# Nanobody substitutions against a possible ThiS protein

The target is a possible ThiS protein from Actinomycetota, or one domain of it: MIVVVNEQQVEVDEQTTIAALLDSLGFGDRGIAVALNFSVLPRSDWATKICELRKPVRLEVVTAVQGG

Starting nanobody, numbered sequentially along the chain: QVQLVESGGGSVQAGGSLRLSCAASGKTLRNYLMGWFRQAPGKEREGVAALIWINGSTYYADSVKGRFTVSLDNAKNTVYLQMNSLKPEDTALYYCAATRLPLDADEPYYTDYYWGQGTQVTVSA

Structure prediction before any mutation:
Amino acid sequence: MIVVVNEQQVEVDEQTTIAALLDSLGFGDRGIAVALNFSVLPRSDWATKICELRKPVRLEVVTAVQGG
Amino acid sequence: QVQLVESGGGSVQAGGSLRLSCAASGKTLRNYLMGWFRQAPGKEREGVAALIWINGSTYYADSVKGRFTVSLDNAKNTVYLQMNSLKPEDTALYYCAATRLPLDADEPYYTDYYWGQGTQVTVSA
């Protein structure tokens, strides 16, 4: 299935979790946040399988590496 | 405590432009995702645009890309939504929202937003 991550289409299988997707795209687990359809997704929900999410699935991965 | 006040809504004809403002008060919003949402009568609320305060990154729904621009004025602690080439389908109550980015290990994660009361945008054919 296809999901949008930071405006890019990404193919995932039905067993892929949000955490697994982030890892496969090279994101670490510190200093980032995830938004699902413009709402912040709590880290406790990162174990959710993408196939279980309400479509359309749009993820925005936010990094805080740029200093302020 | 964050308080959000929207302004700039109104009525325009199709093809027109409006600029919405979301003035924030209470504290610095460096660690916040600022979002614009809208809800038309009988429909579910949908996300329109978002801006990450600390780095200025912006995101848009496909239905508004190329027509809407979200921006930030740090000096005024205000987020804007510039809406161009408006269509009747854009008619809705528009909300500004802010939620804390969970970048700090000891901060609670939020599944909800601080919300303004909304500002009405009406686009007539």

None of these binders has been made or assayed, so all structures and binding effects are computed predictions.

## L33I/I54T/Y109W

What does L33I/I54T/Y109W, one substitution in each CDR, do to the starting nanobody?

Prediction: The variant ranks lower. It reshapes one aliphatic side chain, makes another polar and enlarges an aromatic ring. Neither sequence is placed reliably on the target, so contacts cannot explain the drop.

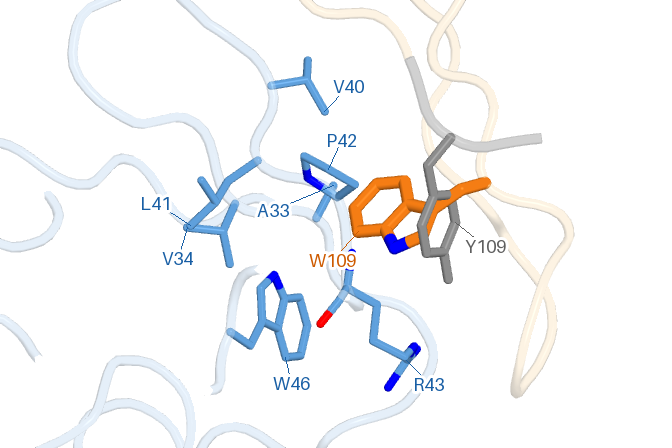
Y109W near target V40, P42 and R43, with the old side chain gray, the new one orange and target residues blue. Each close-up shows one of several predicted models, with close polar atoms joined by dashes; the description keeps to bonds found in a majority of the models.

## N55Y/L101T/Y109F

How does N55Y in CDR2 fare together with L101T/Y109F in CDR3?

Prediction: The calculation disfavors it. The binder gains a ring at 55, becomes more polar at 101 and loses a hydroxyl at 109, but its placement stays too uncertain to interpret.

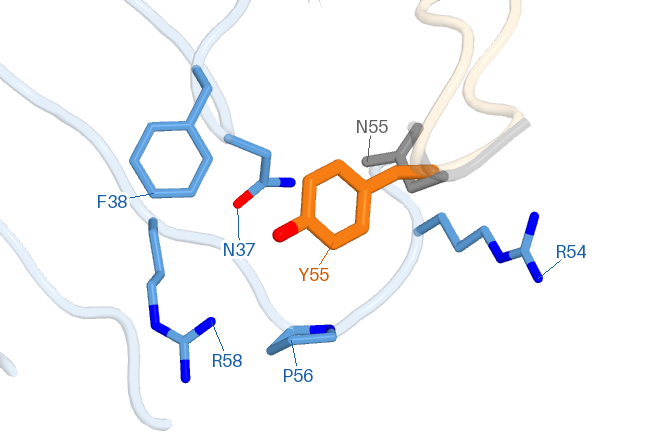
N55Y near target N37, F38 and R58, with the old binder laid onto the new pose.

## R30H

What is the effect of R30H in CDR1?

Prediction: Predicted binding is essentially unchanged. With either the charged arginine or the shorter, mostly neutral histidine, no dependable binding mode emerges.

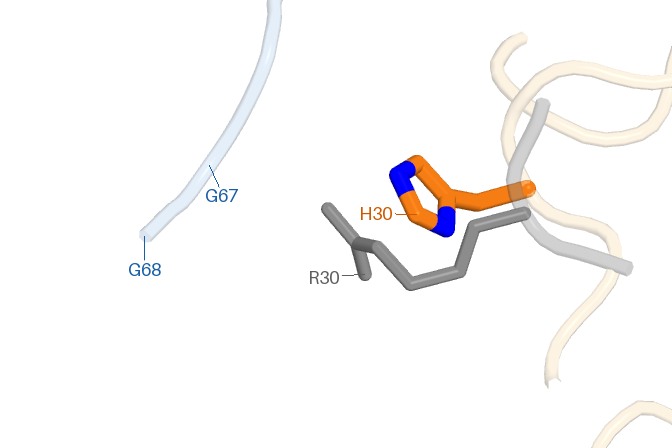
R30H with target G67 and G68.

## L33A/I52K

What happens with L33A in CDR1 and I52K in CDR2?

Prediction: Predicted binding is reduced. One hydrophobic side chain is trimmed and another becomes charged, though without a credible pose neither can be blamed. The starting design remains the parent sequence.

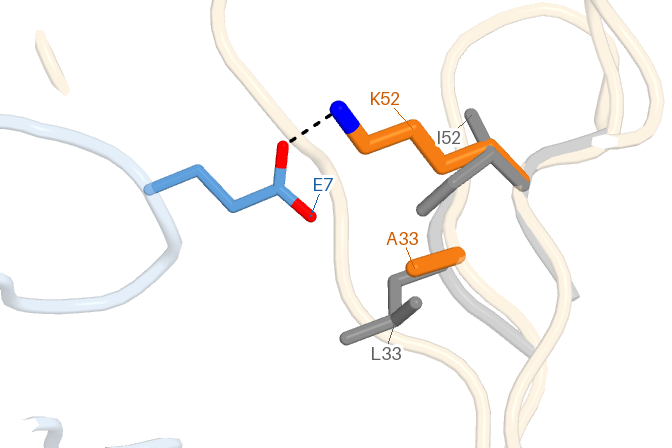
L33A/I52K and target E7, with the old binder laid onto the new pose.

## T99N/Y109F/Y110F

Where does the CDR3 variant T99N/Y109F/Y110F rank?

Prediction: It is about level with the parent sequence, which is kept. Contacts can now be described: binder N99 rests against target V40 and hydrogen-bonds to its backbone. Binder F110 only grazes target P42, and F109 finds no lasting partner.

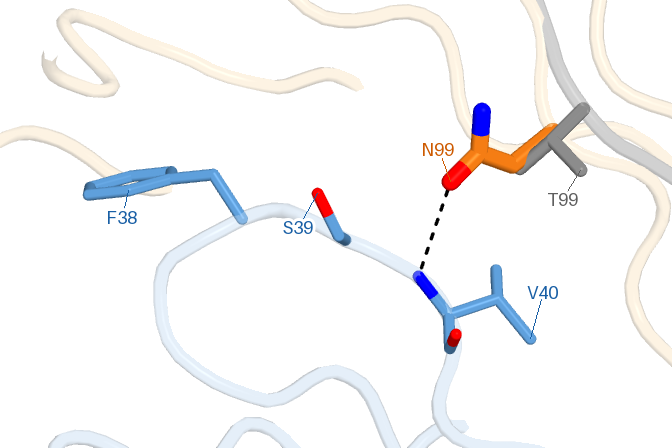
T99N beside target F38, S39 and V40.

## I54F/S57R

How does the calculation treat I54F/S57R in CDR2?

Prediction: It strongly favors the pair, which becomes the parent sequence. Where the previous parent has no settled pose, binder F54 now lies against target V62, A64 and V65, and binder R57 forms a salt bridge with target E60. A broad ring on small hydrophobic residues, next to a matched pair of charges, plausibly anchors the loop. The two contributions cannot be separated here.

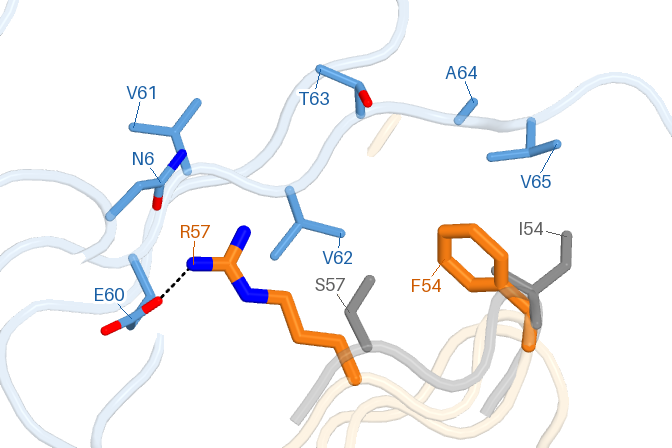
I54F/S57R along target E60, V62, A64 and V65.

## L103F

What follows from L103F in CDR3?

Prediction: Predicted binding is improved, and F103 is carried forward. The binder's leucine contacts target I32, A33 and V62 and shares a backbone hydrogen bond with G31. Phenylalanine gives up that bond but keeps the packing and extends it to target G31, T63 and A64. Wider coverage of these two neighboring stretches appears to outweigh both the lost bond and the loss of binder L101's contact with target V62.

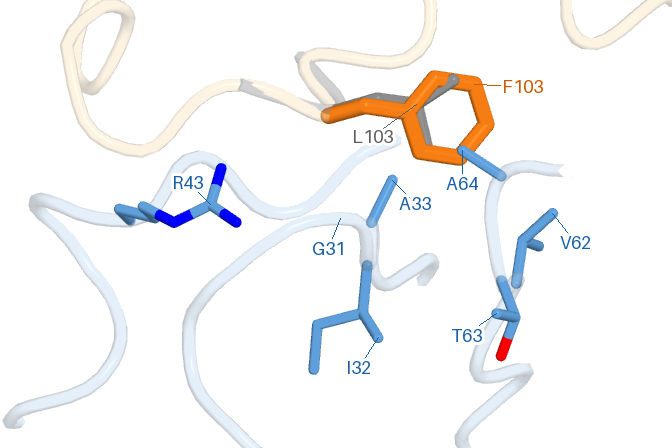
L103F among target G31, I32, A33, V62, T63 and A64.

## T28S/T111N/D112E

How does T28S/T111N/D112E, spanning CDR1 and CDR3, compare with the parent sequence?

Prediction: It ranks higher and becomes the new parent. None of these binder positions has a stable target contact beforehand, and afterward only N111 brushes target P42. Elsewhere, binder Y109 gains packing on target V40 and P42, while binder L33 loses its packing on V40. The benefit may come indirectly from how CDR3 sits, and no single substitution can be credited.

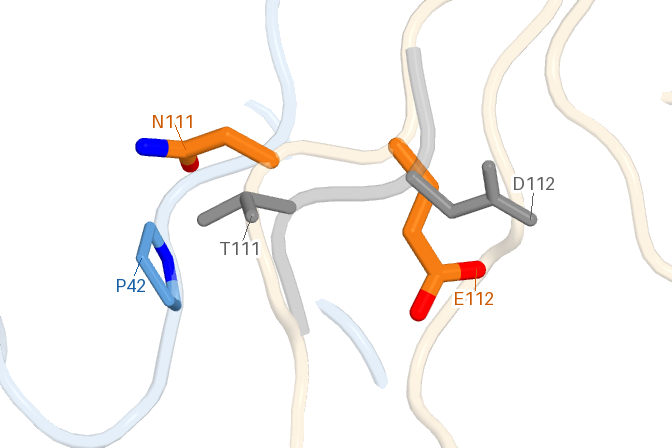
T111N/D112E near target P42.

## D104Y

What does D104Y do in CDR3?

Prediction: The ranking hardly moves, so D104 stays. The binder's aspartate makes only glancing contact with target R43. Tyrosine instead leans on target G31, and binder F103 gains a backbone hydrogen bond with target I32. These additions bring no clear net benefit.

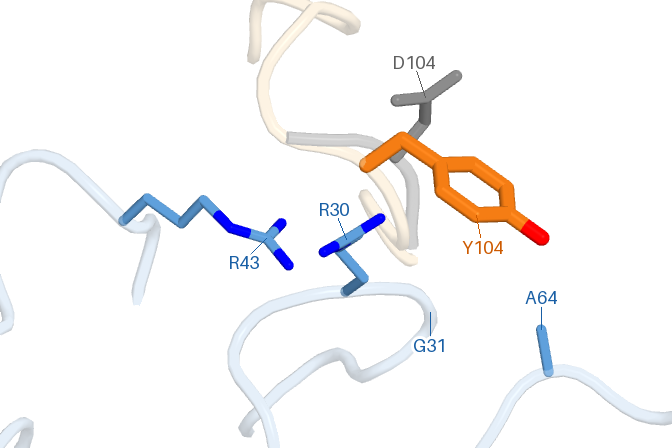
D104Y near target R30, G31 and R43.

## T99E/D104Y

And if the CDR3 substitution is paired, as T99E/D104Y?

Prediction: This variant is disfavored by the calculation. Binder Y104 again meets target G31. Binder T99 scarcely reaches target V40, whereas E99 packs against it and hydrogen-bonds to its backbone, while binder Y113 loses its own bond to that backbone. Since D104Y alone is neutral, T99E is the likely cause, perhaps by displacing Y113 and bringing a charge against a hydrophobic residue.

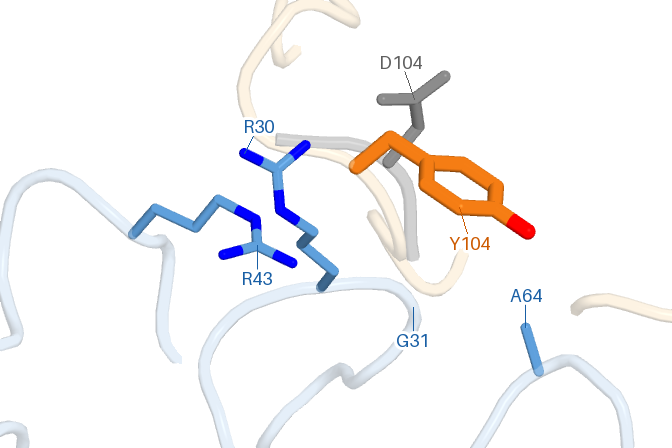
D104Y, within T99E/D104Y, near target R30, G31 and R43.

## T99E/P102A

What is the outcome of T99E/P102A, both in CDR3?

Prediction: It ranks below the parent sequence. Binder E99 again bonds to the target V40 backbone as Y113 lets go. Binder P102 packs on target V40 and uses its backbone to hydrogen-bond to R43, but alanine keeps neither contact and only skims target I32 and A33. Either substitution could contribute.

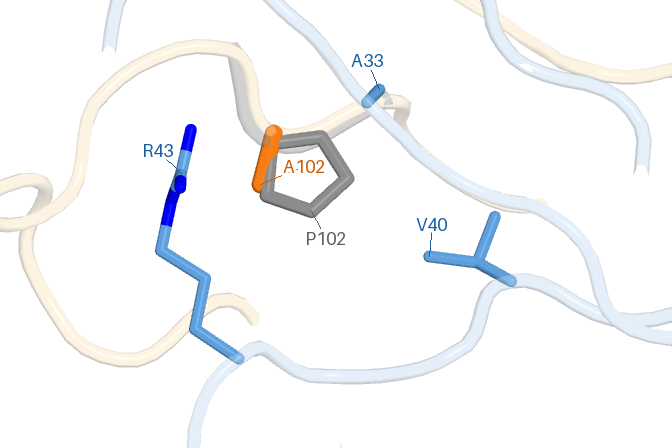
P102A, within T99E/P102A, with target A33, V40 and R43.

## P102A

How does P102A fare alone?

Prediction: Predicted binding is reduced. The same contacts with target V40 and R43 disappear, and a new backbone bond between binder F103 and target I32 does not compensate. Proline probably offers both a nonpolar ring for the valine and a constrained backbone that positions the loop toward the arginine.

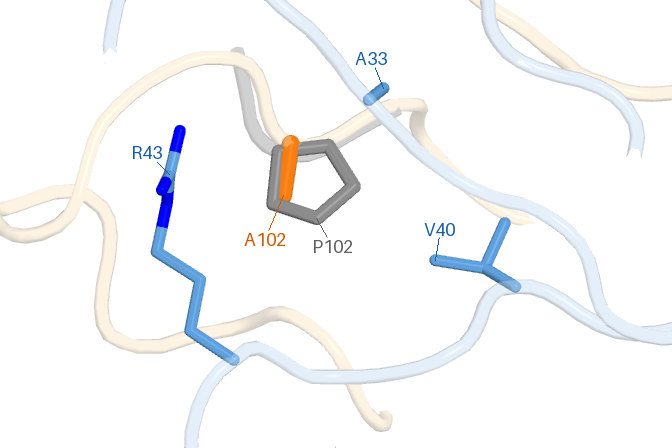
P102A with target A33, V40 and R43.

## P102A/Y110E

What about P102A/Y110E, also within CDR3?

Prediction: The variant ranks far lower. Binder A102 again lacks the proline's contacts. Binder Y110 has no consistent partner, while E110 packs on target P42 and hydrogen-bonds to the R43 backbone. However, binder Y109 and Y113 lose their packing and hydrogen bond, respectively, at target V40. The drop exceeds that of P102A alone, suggesting that the glutamate disrupts more than it adds in this setting.

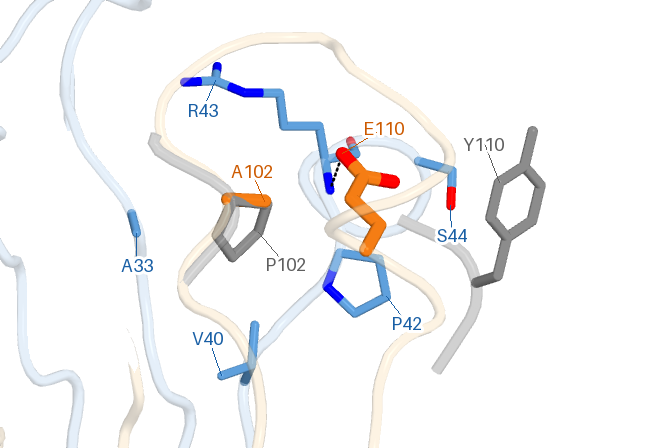
P102A/Y110E around target V40, P42 and R43.

## I52V/T99E/D104Y

What results from I52V in CDR2 combined with T99E/D104Y?

Prediction: The calculation strongly disfavors it. Binder V52 still packs on target V62, as isoleucine does, and Y104 rests on target G31. Binder E99 contacts target S39 and V40, again with loss of the Y113 bond. Binder R57 gains a hydrogen bond to target N6, but binder A50 leaves target F38. The penalty is larger than for T99E/D104Y, so the shorter valine may subtly change how CDR2 sits.

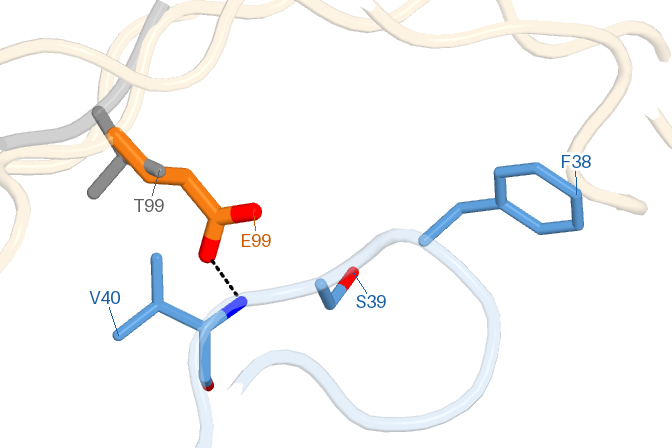
T99E, within I52V/T99E/D104Y, beside target F38, S39 and V40.

## R57S/N111T

How does R57S/N111T, which restores two starting residues, perform?

Prediction: Predicted binding falls sharply. Binder R57 has a salt bridge with target E60 and a hydrogen bond to the V61 backbone, and the short, uncharged serine makes neither. Binder A50, Y59 and A105 also lose contacts with target F38, N37 and R43, respectively. Position 111 touches the target only lightly with either residue, so losing arginine is the likelier cause, although it is not isolated.

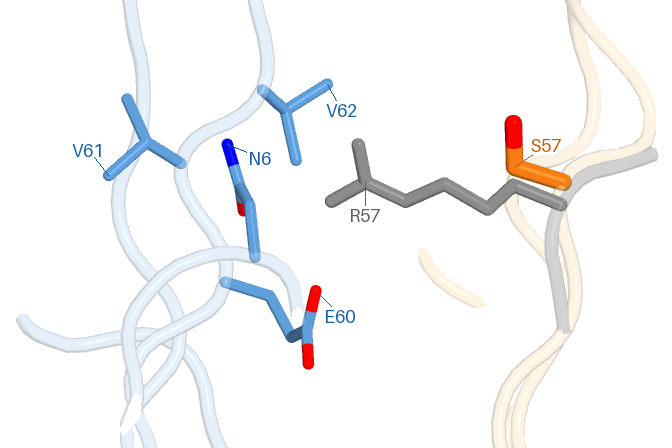
R57S with target N6, E60, V61 and V62.

## L33V

What is the effect of L33V in CDR1?

Prediction: It ranks far below the parent sequence. Binder L33 makes only faint contact with target A35, F38 and V40, yet with valine the complex no longer has a reliable pose. Those contacts alone do not explain so large a change. Leucine's particular shape may support the neighboring loops.

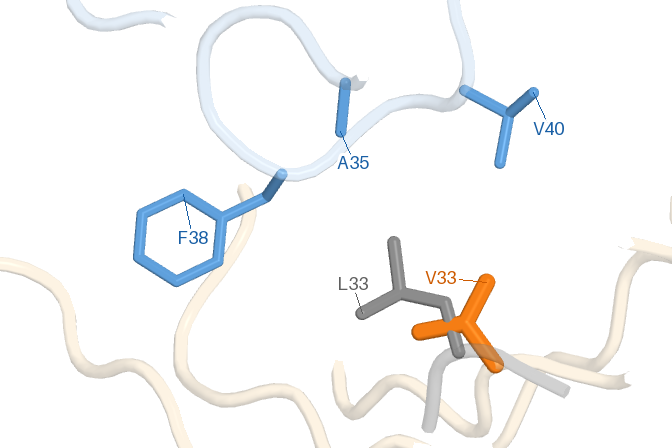
L33V facing target A35, F38 and V40.

## L33I/Y59L/A105K

How does L33I/Y59L/A105K, with a substitution in each CDR, rank?

Prediction: Predicted binding is greatly reduced. Binder I33 still grazes target A35 and V40 but no longer F38. Binder L59 keeps the tyrosine's packing on target F38 and E60 but, lacking a hydroxyl, loses the hydrogen bond to the N37 backbone. Binder K105 packs on target R43, as alanine does, and adds a salt bridge with target D29. Elsewhere, binder R57 and F103 gain hydrogen bonds, while A50 loses target F38 and Y113 loses target V40. The losses seem to dominate, but cannot be assigned to one substitution.

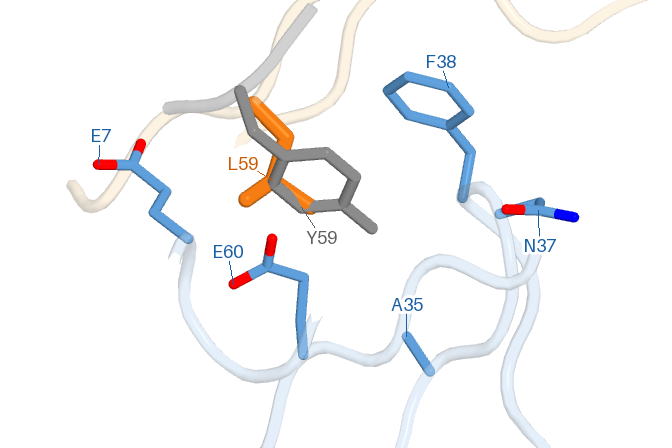
Y59L near target N37, F38 and E60.

## The best design and what the target wants

The best design carries T28S/I54F/S57R/L103F/T111N/D112E. It ranks far above the starting nanobody, and its predicted interface is moderately confident.

Its sequence is: QVQLVESGGGSVQAGGSLRLSCAASGKSLRNYLMGWFRQAPGKEREGVAALIWFNGRTYYADSVKGRFTVSLDNAKNTVYLQMNSLKPEDTALYYCAATRLPFDADEPYYNEYYWGQGTQVTVSA

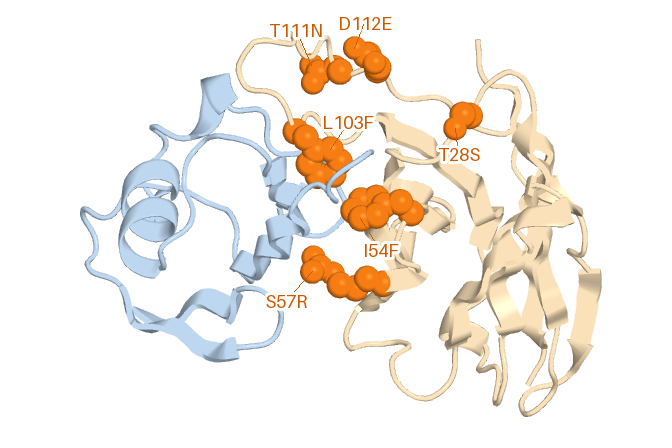
The whole complex, with the target pale blue, the binder pale orange and side chains that differ from the start as orange spheres.

The predictions favor aromatic side chains on the hydrophobic surface around target V62. Binder F54 covers target V62 and V65 alongside I52, and binder F103 spans target G31 to A33 and V62 to A64. Beside this patch, they favor positive charge at binder 57, where arginine reaches both target E60 and the V61 backbone.

Target F38 is met by binder F37, A50, Y59 and A61, with Y59 also bonding to the target N37 backbone. Nearby, binder framework residue D62 pairs with target R58. Around target V40, P42 and R43, the modelled interface relies on proline at binder 102 and tyrosines at 109 and 113. Leucine is best retained at binder 33, despite its light contacts.

The calculations argue against valine at 33, alanine at 102 and, from combined variants, serine at 57, valine at 52 and glutamate at 99 or 110. Every variant that loses the bond between binder Y113 and the target V40 backbone ranks lower, even when it gains new polar contacts.